# Nanobody variants against an Enterococcus Mor domain protein

A loop tyrosine stood out in the site on the target, a Mor transcription activator domain-containing protein from Enterococcus. Its ring met both CDR1 and the framework of the starting nanobody, while CDR2 and CDR3 lay against the target's helices.

Target sequence: MAYQNAFELLPEEIVKEIQKYVNSTILYIPKRSTERLPWGSKTASKELLRQRNQQIYQEYQLGKSTRELAGSYYMDIKSIQRIIRTIKKQC

Starting nanobody: QVQLVESGGGLVQAGGSLRLSCAASGSAGIVFLIGWYRQAPGKQRELVAAILPGGQTFYGDFVKGRFTISRGNAKNTVYLQMNSLSVEDTAVYYCAALVLDEDGIYNFYWGQGTQVTVSS

The two are predicted to dock like this:
Amino acid sequence: MAYQNAFELLPEEIVKEIQKYVNSTILYIPKRSTERLPWGSKTASKELLRQRNQQIYQEYQLGKSTRELAGSYYMDIKSIQRIIRTIKKQC
Amino acid sequence: QVQLVESGGGLVQAGGSLRLSCAASGSAGIVFLIGWYRQAPGKQRELVAAILPGGQTFYGDFVKGRFTISRGNAKNTVYLQMNSLSVEDTAVYYCAALVLDEDGIYNFYWGQGTQVTVSS
């Protein structure tokens, strides 16, 4: 329930801007704090994470360092290294 | 779990400037928003500034033009440059982040806060 409360902490203008960014996988942000998110939102959220990881790997292959990637994605270098290692293993 | 650590608060004269820093660590999730809220005694916590998806910035109506939010060189750090401060800016300033964690759940994370006191 915490993430529904988190969305209530955002002004409506910011909610609208976040919606534009994630438009293809839109997370419905309820007007009331007790409403549940739409069916399938966790599945869509997992797909966003998968796409983010694939993009990290692609940028790494194009020459970005793990330090640059950690900065760009707000992640620890160890998490970047783990993602790259995991995707290489699948290839 | 994201950890947010603020620094840079303190006492400053009216008309002065202060730069707040927030270091984010511990996340392998997607950061959808990182920014600053403030809370003065007896008032509700209010958004000061945020960096949104795609790099767009947002400022509360009361601070537009005086404050600038930015990312550091390493981009794990977010700054709030506060200029032309007045007594009404006295508050505890909190770093905050909206993160889609790796378990697929959105969470809102807070720092412990840093006091900014503006003397006239």
């Amino acid at each position: 329930m915490a993430y529904q409360n988190a969305f209530e902490l955002l002004p409506e203008e910011i909610v609208k801007e976040i919606q534009k960014y994630v438009n293809s996988t839109i997370l419905y942000i309820p007007k009331r704090s007790t409403e549940r998110l739409p069916w399938g939102s966790k599945t869509a959220s997992k797909e966003l994470l998968r796409q983010r990881n694939q993009q990290i790997y692609q940028e790494y292959q194009l020459g970005k360092s793990t330090r640059e990637l950690a900065g760009s994605y707000y992640m620890d270098i160890k998490s970047i290294q783990r993602i790259i290692r995991t995707i290489k293993k699948q290839c | 779990q994201v950890q947010l650590v603020e620094s840079g608060g303190g006492l400053v004269q009216a008309g002065g400037s202060l730069r707040l820093s927030c270091a984010a660590s511990g996340s392998a999730g997607i950061v959808f928003l990182i920014g600053w809220y403030r809370q003065a005694p007896g008032k509700q916590r209010e958004l000061v500034a945020a960096i949104l998806p795609g790099g767009q910035t947002f400022y509360g109506d009361f601070v537009k033009g005086r404050f600038t939010i930015s990312r550091g060189n390493a981009k794990n750090t977010v700054y709030l440059q506060m200029n032309s401060l007045s007594v009404e800016d006295t508050a505890v300033y909190y770093c905050a982040a909206l993160v889609l964690d790796e378990d697929g759940i959105y969470n809102f994370y807070w720092g412990q806060g840093t006091q900014v006191t503006v003397s006239s």

All structures and outcomes were computed rather than measured, with each effect judged by scoring a predicted interface. Numbering is sequential along each chain rather than by an antibody scheme. Every swap was made in the binder, and each candidate was built on and compared with the current lead, initially the starting nanobody.

## 1. Position 30

I to E at position 30 replaced a CDR1 side chain resting against target L48, L49 and R52. The candidate underperformed severely in silico and had no reliable pose. A charge was probably poorly tolerated beside the leucines, despite the nearby arginine.

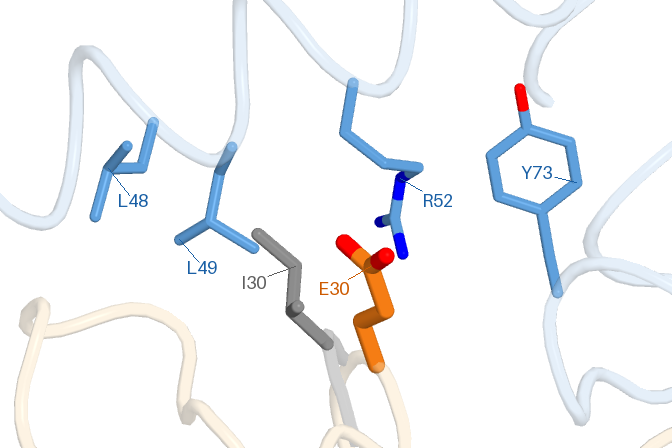
I to E at position 30, overlaid on the earlier pose, with the old side chain gray, the new one orange, and target L48, L49 and R52 blue. Throughout, dashed lines are the polar contacts of just the one model drawn; some don't hold up in repeat predictions, and the text doesn't count them.

## 2. Positions 26, 28, 31 and 56

This candidate combined G to Y at position 26, A to M at 28, V to Y at 31 and Q to Y at 56. The backbones at 26 and 28 had hydrogen-bonded to target D76 and R52, respectively; the valine had touched target Y74, and the glutamine had grazed E17. Predicted binding was greatly impaired. The complex was uncertain, possibly because CDR1 became crowded.

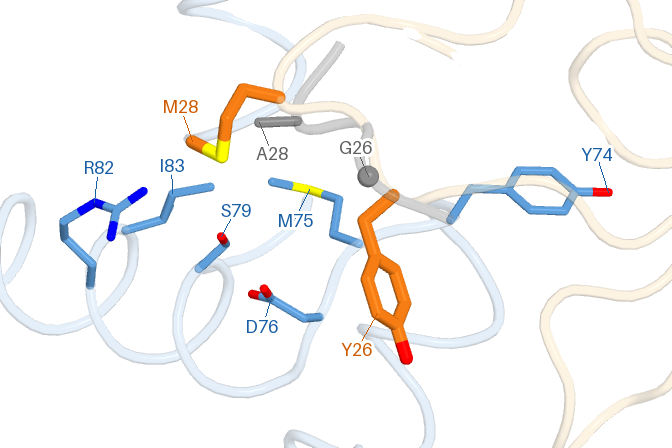
A to M at 28 and G to Y at 26, with target Y74, D76 and R82.

## 3. Position 34

I to V at position 34 shortened a side chain touching target Y74. The candidate was superior by the score and became the current lead. Valine kept that contact, and binder S27 gained a backbone hydrogen bond to the same tyrosine, suggesting that CDR1 settled closer. Binder F58 reached target E17, while binder L52 loosened from I14 and E17.

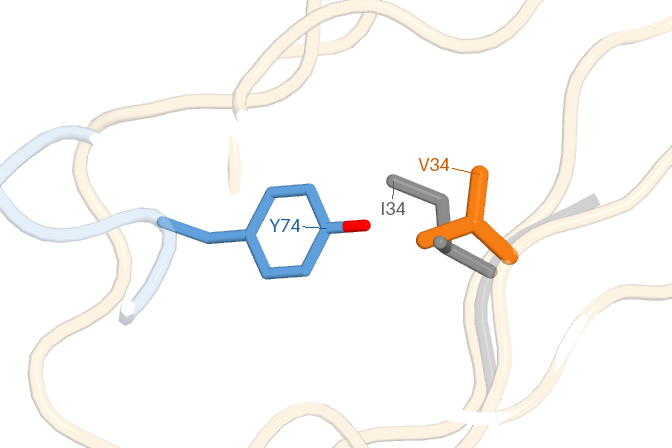
I to V at 34, with target Y74.

## 4. Positions 52, 56, 98 and 104

The swaps were L to I at position 52, Q to H at 56, L to A at 98 and G to P at 104. Binder Q56 and L98 had contacted target E17 and F7, respectively; the others made only glancing contacts. The combination was far inferior by the score, with no dependable placement. Lost packing or a proline-constrained CDR3 could have contributed.

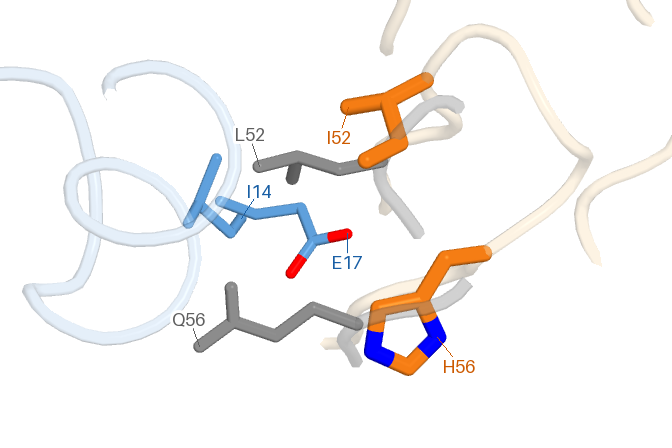
L to I at 52 and Q to H at 56, with target I14 and E17.

## 5. Position 98

L to Y at position 98 put a ring in place of the CDR3 leucine against target F7. It was predicted to impair binding severely. No clear pose emerged, and tyrosine may have been too large for this hydrophobic patch.

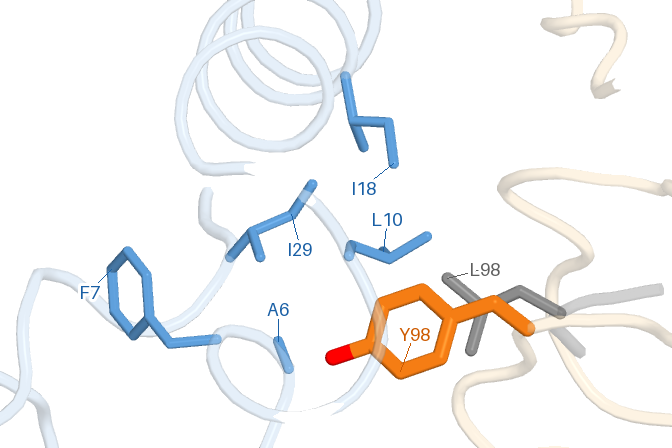
L to Y at 98, with target A6, F7 and L10.

## 6. Position 98

L to Q at position 98 set a polar side chain of similar size beside target F7. The candidate underperformed by a wide margin and could not be placed reliably. Nonpolar character therefore seemed to matter alongside size.

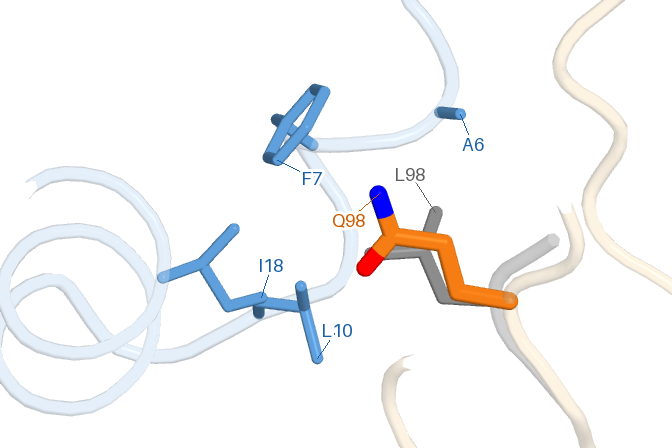
L to Q at 98, overlaid on the earlier pose, with target F7, L10 and I18.

## 7. Position 27

S to W at position 27 enlarged a residue whose backbone bonded to that of target Y74. The swap was predicted to improve binding and was carried forward. Tryptophan kept the bond, added one to the backbone of target D76 and leaned on Y74, plausibly steadying the loop. Binder K75 also gained contact with target G71.

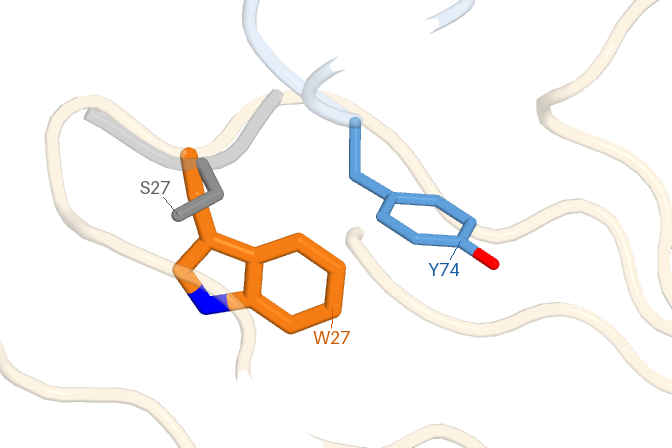
S to W at 27, with target Y74.

## 8. Position 28

A to W at position 28 added bulk where the backbone hydrogen-bonded to target R52. By the score, it was far inferior to the current lead. The pose became uncertain, suggesting too little room for a large ring.

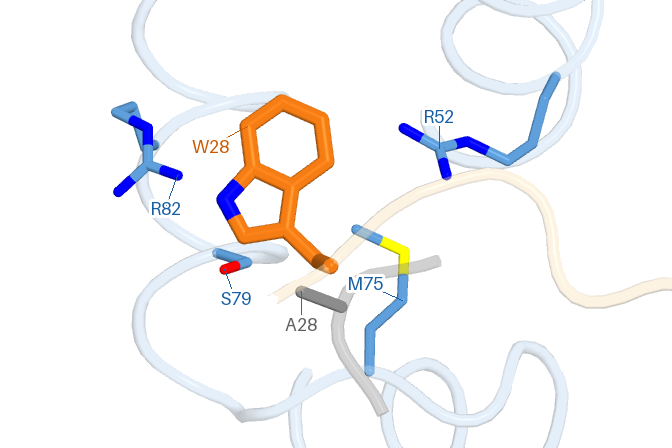
A to W at 28, with target R52, M75, S79 and R82.

## 9. Positions 28, 30, 100 and 103

A to W at position 28 recurred with I to F at 30, L to S at 100 and D to Y at 103. Together, the old residues had engaged target S45, L48, L49 and R52 and brushed K42. The candidate underperformed heavily, without a credible pose. The tryptophan alone might have sufficed, leaving the other effects unknown.

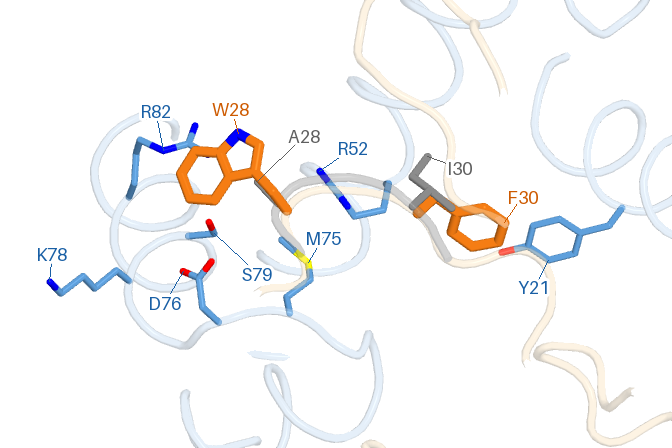
I to F at 30 and A to W at 28, overlaid on the earlier pose, with target Y21, R52 and M75.

## 10. Position 28

A to G at position 28 removed the methyl group from the residue bonded to target R52. Predicted binding was impaired. That bond survived, but binder W27 lost its backbone bond to target Y74, and binder K75 left target G71. Added flexibility may have unsettled the neighbouring tryptophan.

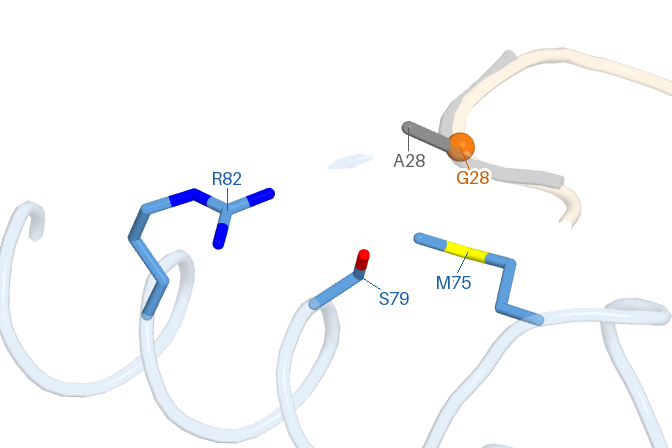
A to G at 28, with target M75, S79 and R82.

## 11. Position 107

N to I at position 107 replaced a CDR3 residue that only skimmed target A6. The candidate proved far inferior in silico. Isoleucine met target Y3, while binder L33 lost target L10. These modest changes did not explain so large a drop.

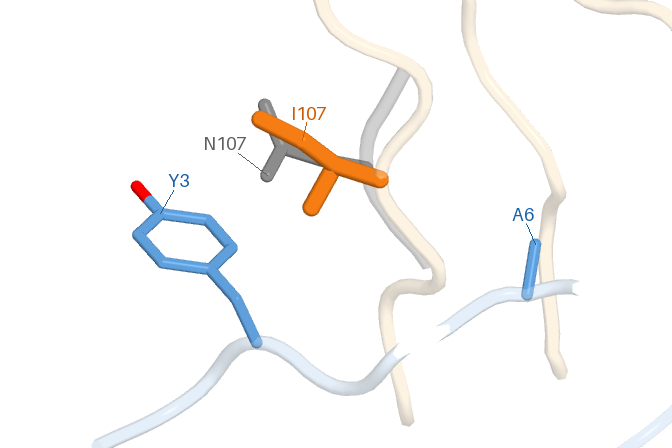
N to I at 107, with target Y3 and A6.

## 12. Positions 56, 98, 102 and 105

Q to Y at position 56 accompanied L to G at 98, E to D at 102 and I to V at 105. In order, the originals had touched target E17, rested on F7, formed a salt bridge with R82 and grazed K42. Modelled binding was sharply impaired, and placement was unreliable. Removing the leucine or shortening the acid may have contributed.

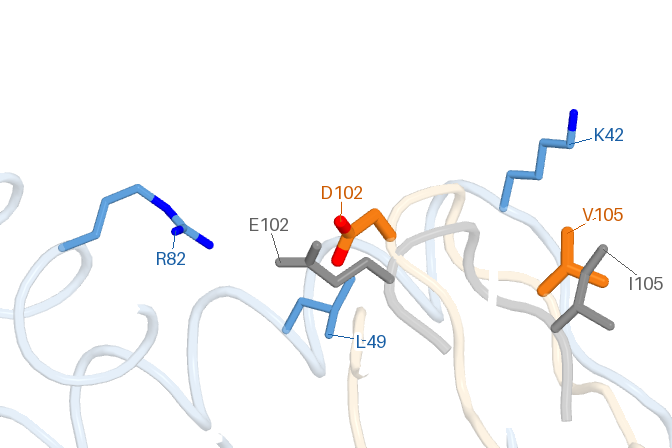
E to D at 102 and I to V at 105, with target K42, L49 and R82.

## 13. Position 52

L to R at position 52 introduced a positive charge where CDR2 touched target E17. The candidate underperformed in silico. Arginine formed a salt bridge with E17 and contacted target I14, but the pose shifted. Although the binder gained contacts with target Q4, L9 and P11, its F32 left target Y21 and V22 and its L33 left L10. Those hydrophobic losses apparently outweighed the gains.

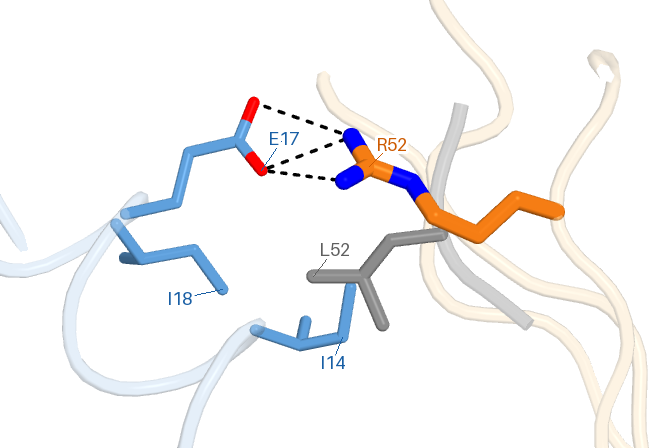
L to R at 52, with target I14, E17 and I18.

## 14. Positions 29, 58, 100 and 104

This candidate carried G to Y at position 29, F to K at 58, L to M at 100 and G to S at 104. The glycine backbones had bonded to target R52 and S45; the phenylalanine had covered target E13, I14 and E17, and the leucine S45 and L48. It was greatly inferior by the score. With no trustworthy pose, the cause remained unresolved.

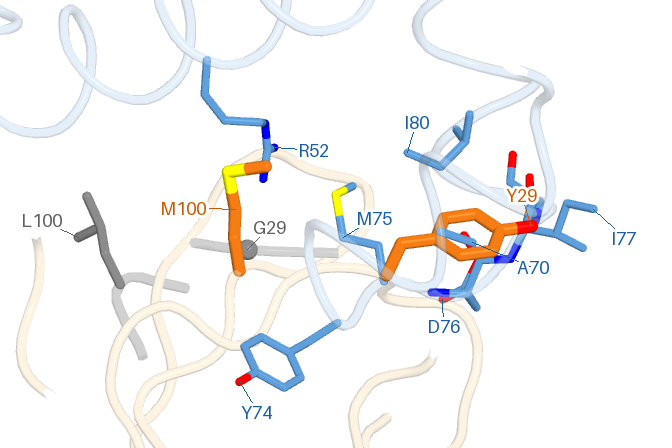
G to Y at 29 and L to M at 100, overlaid on the earlier pose, with target R52, Y74 and D76.

## 15. Positions 27, 28, 53 and 56

W to S at position 27 came with A to G at 28, P to L at 53 and Q to R at 56. The tryptophan had engaged target Y74 and D76, the alanine R52 and the glutamine E17; the proline lacked a consistent partner. The candidate outperformed the current lead in silico and replaced it.

Binder L53 met target Y21, and binder R56 formed a salt bridge with E17. In CDR1, the backbone at 26 bonded to target D76, at 27 to S79 and R82, and at 28 still to R52. The new CDR2 contacts may have offset CDR1 swaps that were individually disfavored, but no contribution was isolated.

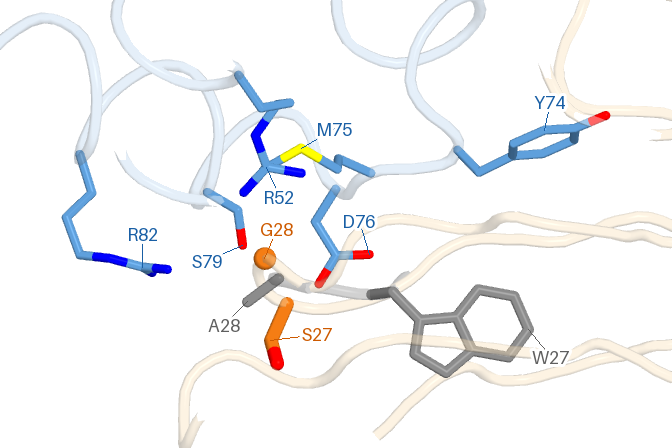
A to G at 28 and W to S at 27, with target R52, Y74, S79 and R82.

## 16. Position 58

F to L at position 58 removed the ring lying across target E13, I14 and E17. A large impairment of binding was predicted. Leucine no longer reached E17, binder R56 lost its packing there, and binder F32 left target V22. The broader ring probably supported the surrounding interface.

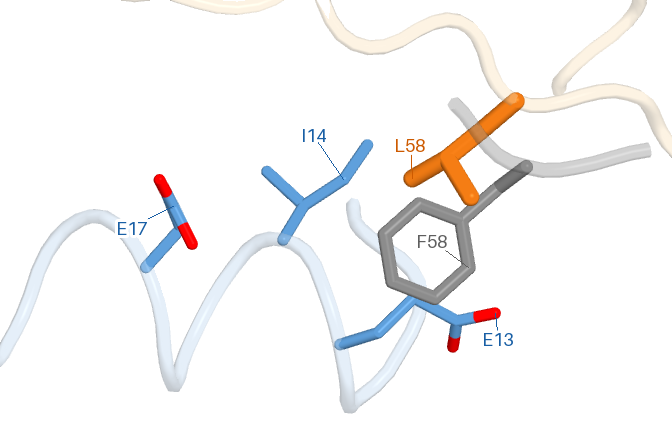
F to L at 58, with target E13, I14 and E17.

## 17. Positions 32, 34, 54 and 56

F to L at position 32 joined V to T at 34, G to N at 54 and R to Q at 56. The phenylalanine had contacted target I18, Y21 and V22, the valine Y74 and the arginine E17; the glycine had no lasting contact. The candidate underperformed severely. Its pose was indeterminate, perhaps reflecting reduced hydrophobic surface and the missing charge.

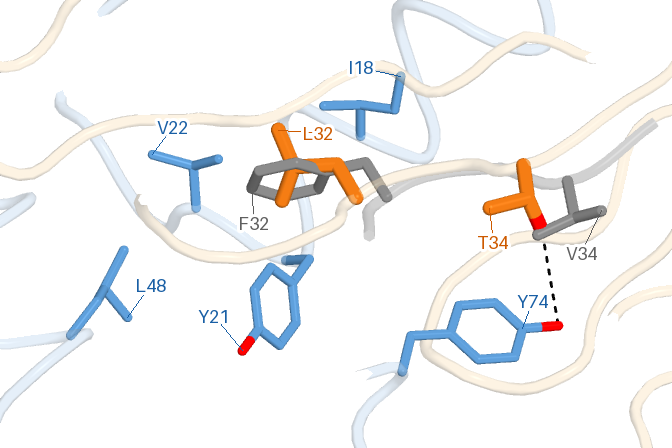
F to L at 32 and V to T at 34, with target Y21, V22 and Y74.

## 18. Positions 26, 98, 100 and 108

The swaps were G to N at position 26, L to F at 98, L to N at 100 and F to L at 108. The glycine had paired with the backbone of target Y74 and D76; the others had covered target A6, F7, L9, L10, S45 and L48. The result was far inferior by the score. No convincing complex emerged, possibly because CDR3 packing was disrupted.

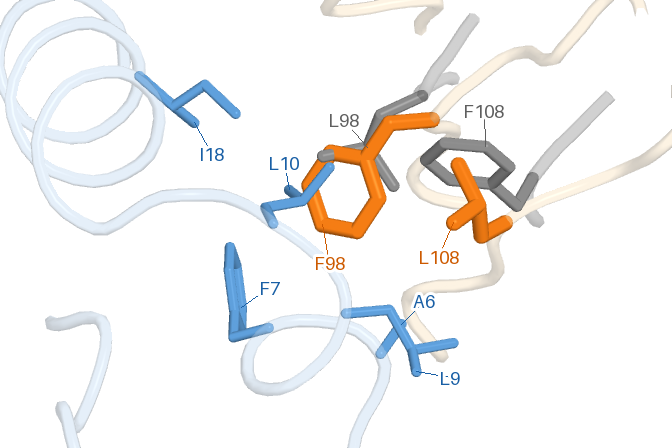
L to F at 98 and F to L at 108, with target A6, F7, L9 and L10.

## Overall result

Candidate 15 ranked best and far outperformed the start in silico. It retained A to G at position 28, I to V at 34, P to L at 53 and Q to R at 56.

Final nanobody: QVQLVESGGGLVQAGGSLRLSCAASGSGGIVFLVGWYRQAPGKQRELVAAILLGGRTFYGDFVKGRFTISRGNAKNTVYLQMNSLSVEDTAVYYCAALVLDEDGIYNFYWGQGTQVTVSS

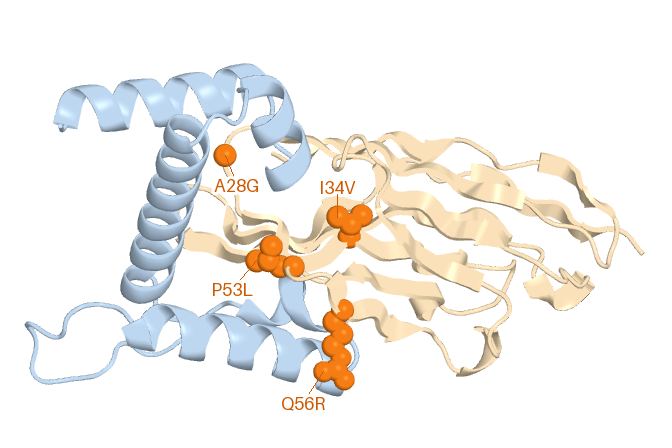
The final complex, with the target pale blue, the binder pale orange and side chains differing from the start as orange spheres.

## What the target wants from a binder

The predictions favored a CDR1 whose backbone at 26 to 29 bonded to target R52, Y74, D76, S79 and R82, with a compact valine at 34 against Y74. Single swaps supported aliphatic side chains at 30, against target L48 and L49, and at 98, against target F7, along with an aromatic ring at 58 over target I14 and E17. Binder F32, L100 and F108 supplied further hydrophobic contact, though they were changed only in combinations. Leucine at 53 and arginine at 56, facing target Y21 and E17, were likewise supported only as part of a group.

The predictions disfavored an acid at 30, a bulky ring at 28, tyrosine or glutamine at 98, leucine at 58 and isoleucine at 107. They also disfavored reaching target E17 with arginine from 52, where the salt bridge came with a shifted pose and lost hydrophobic packing.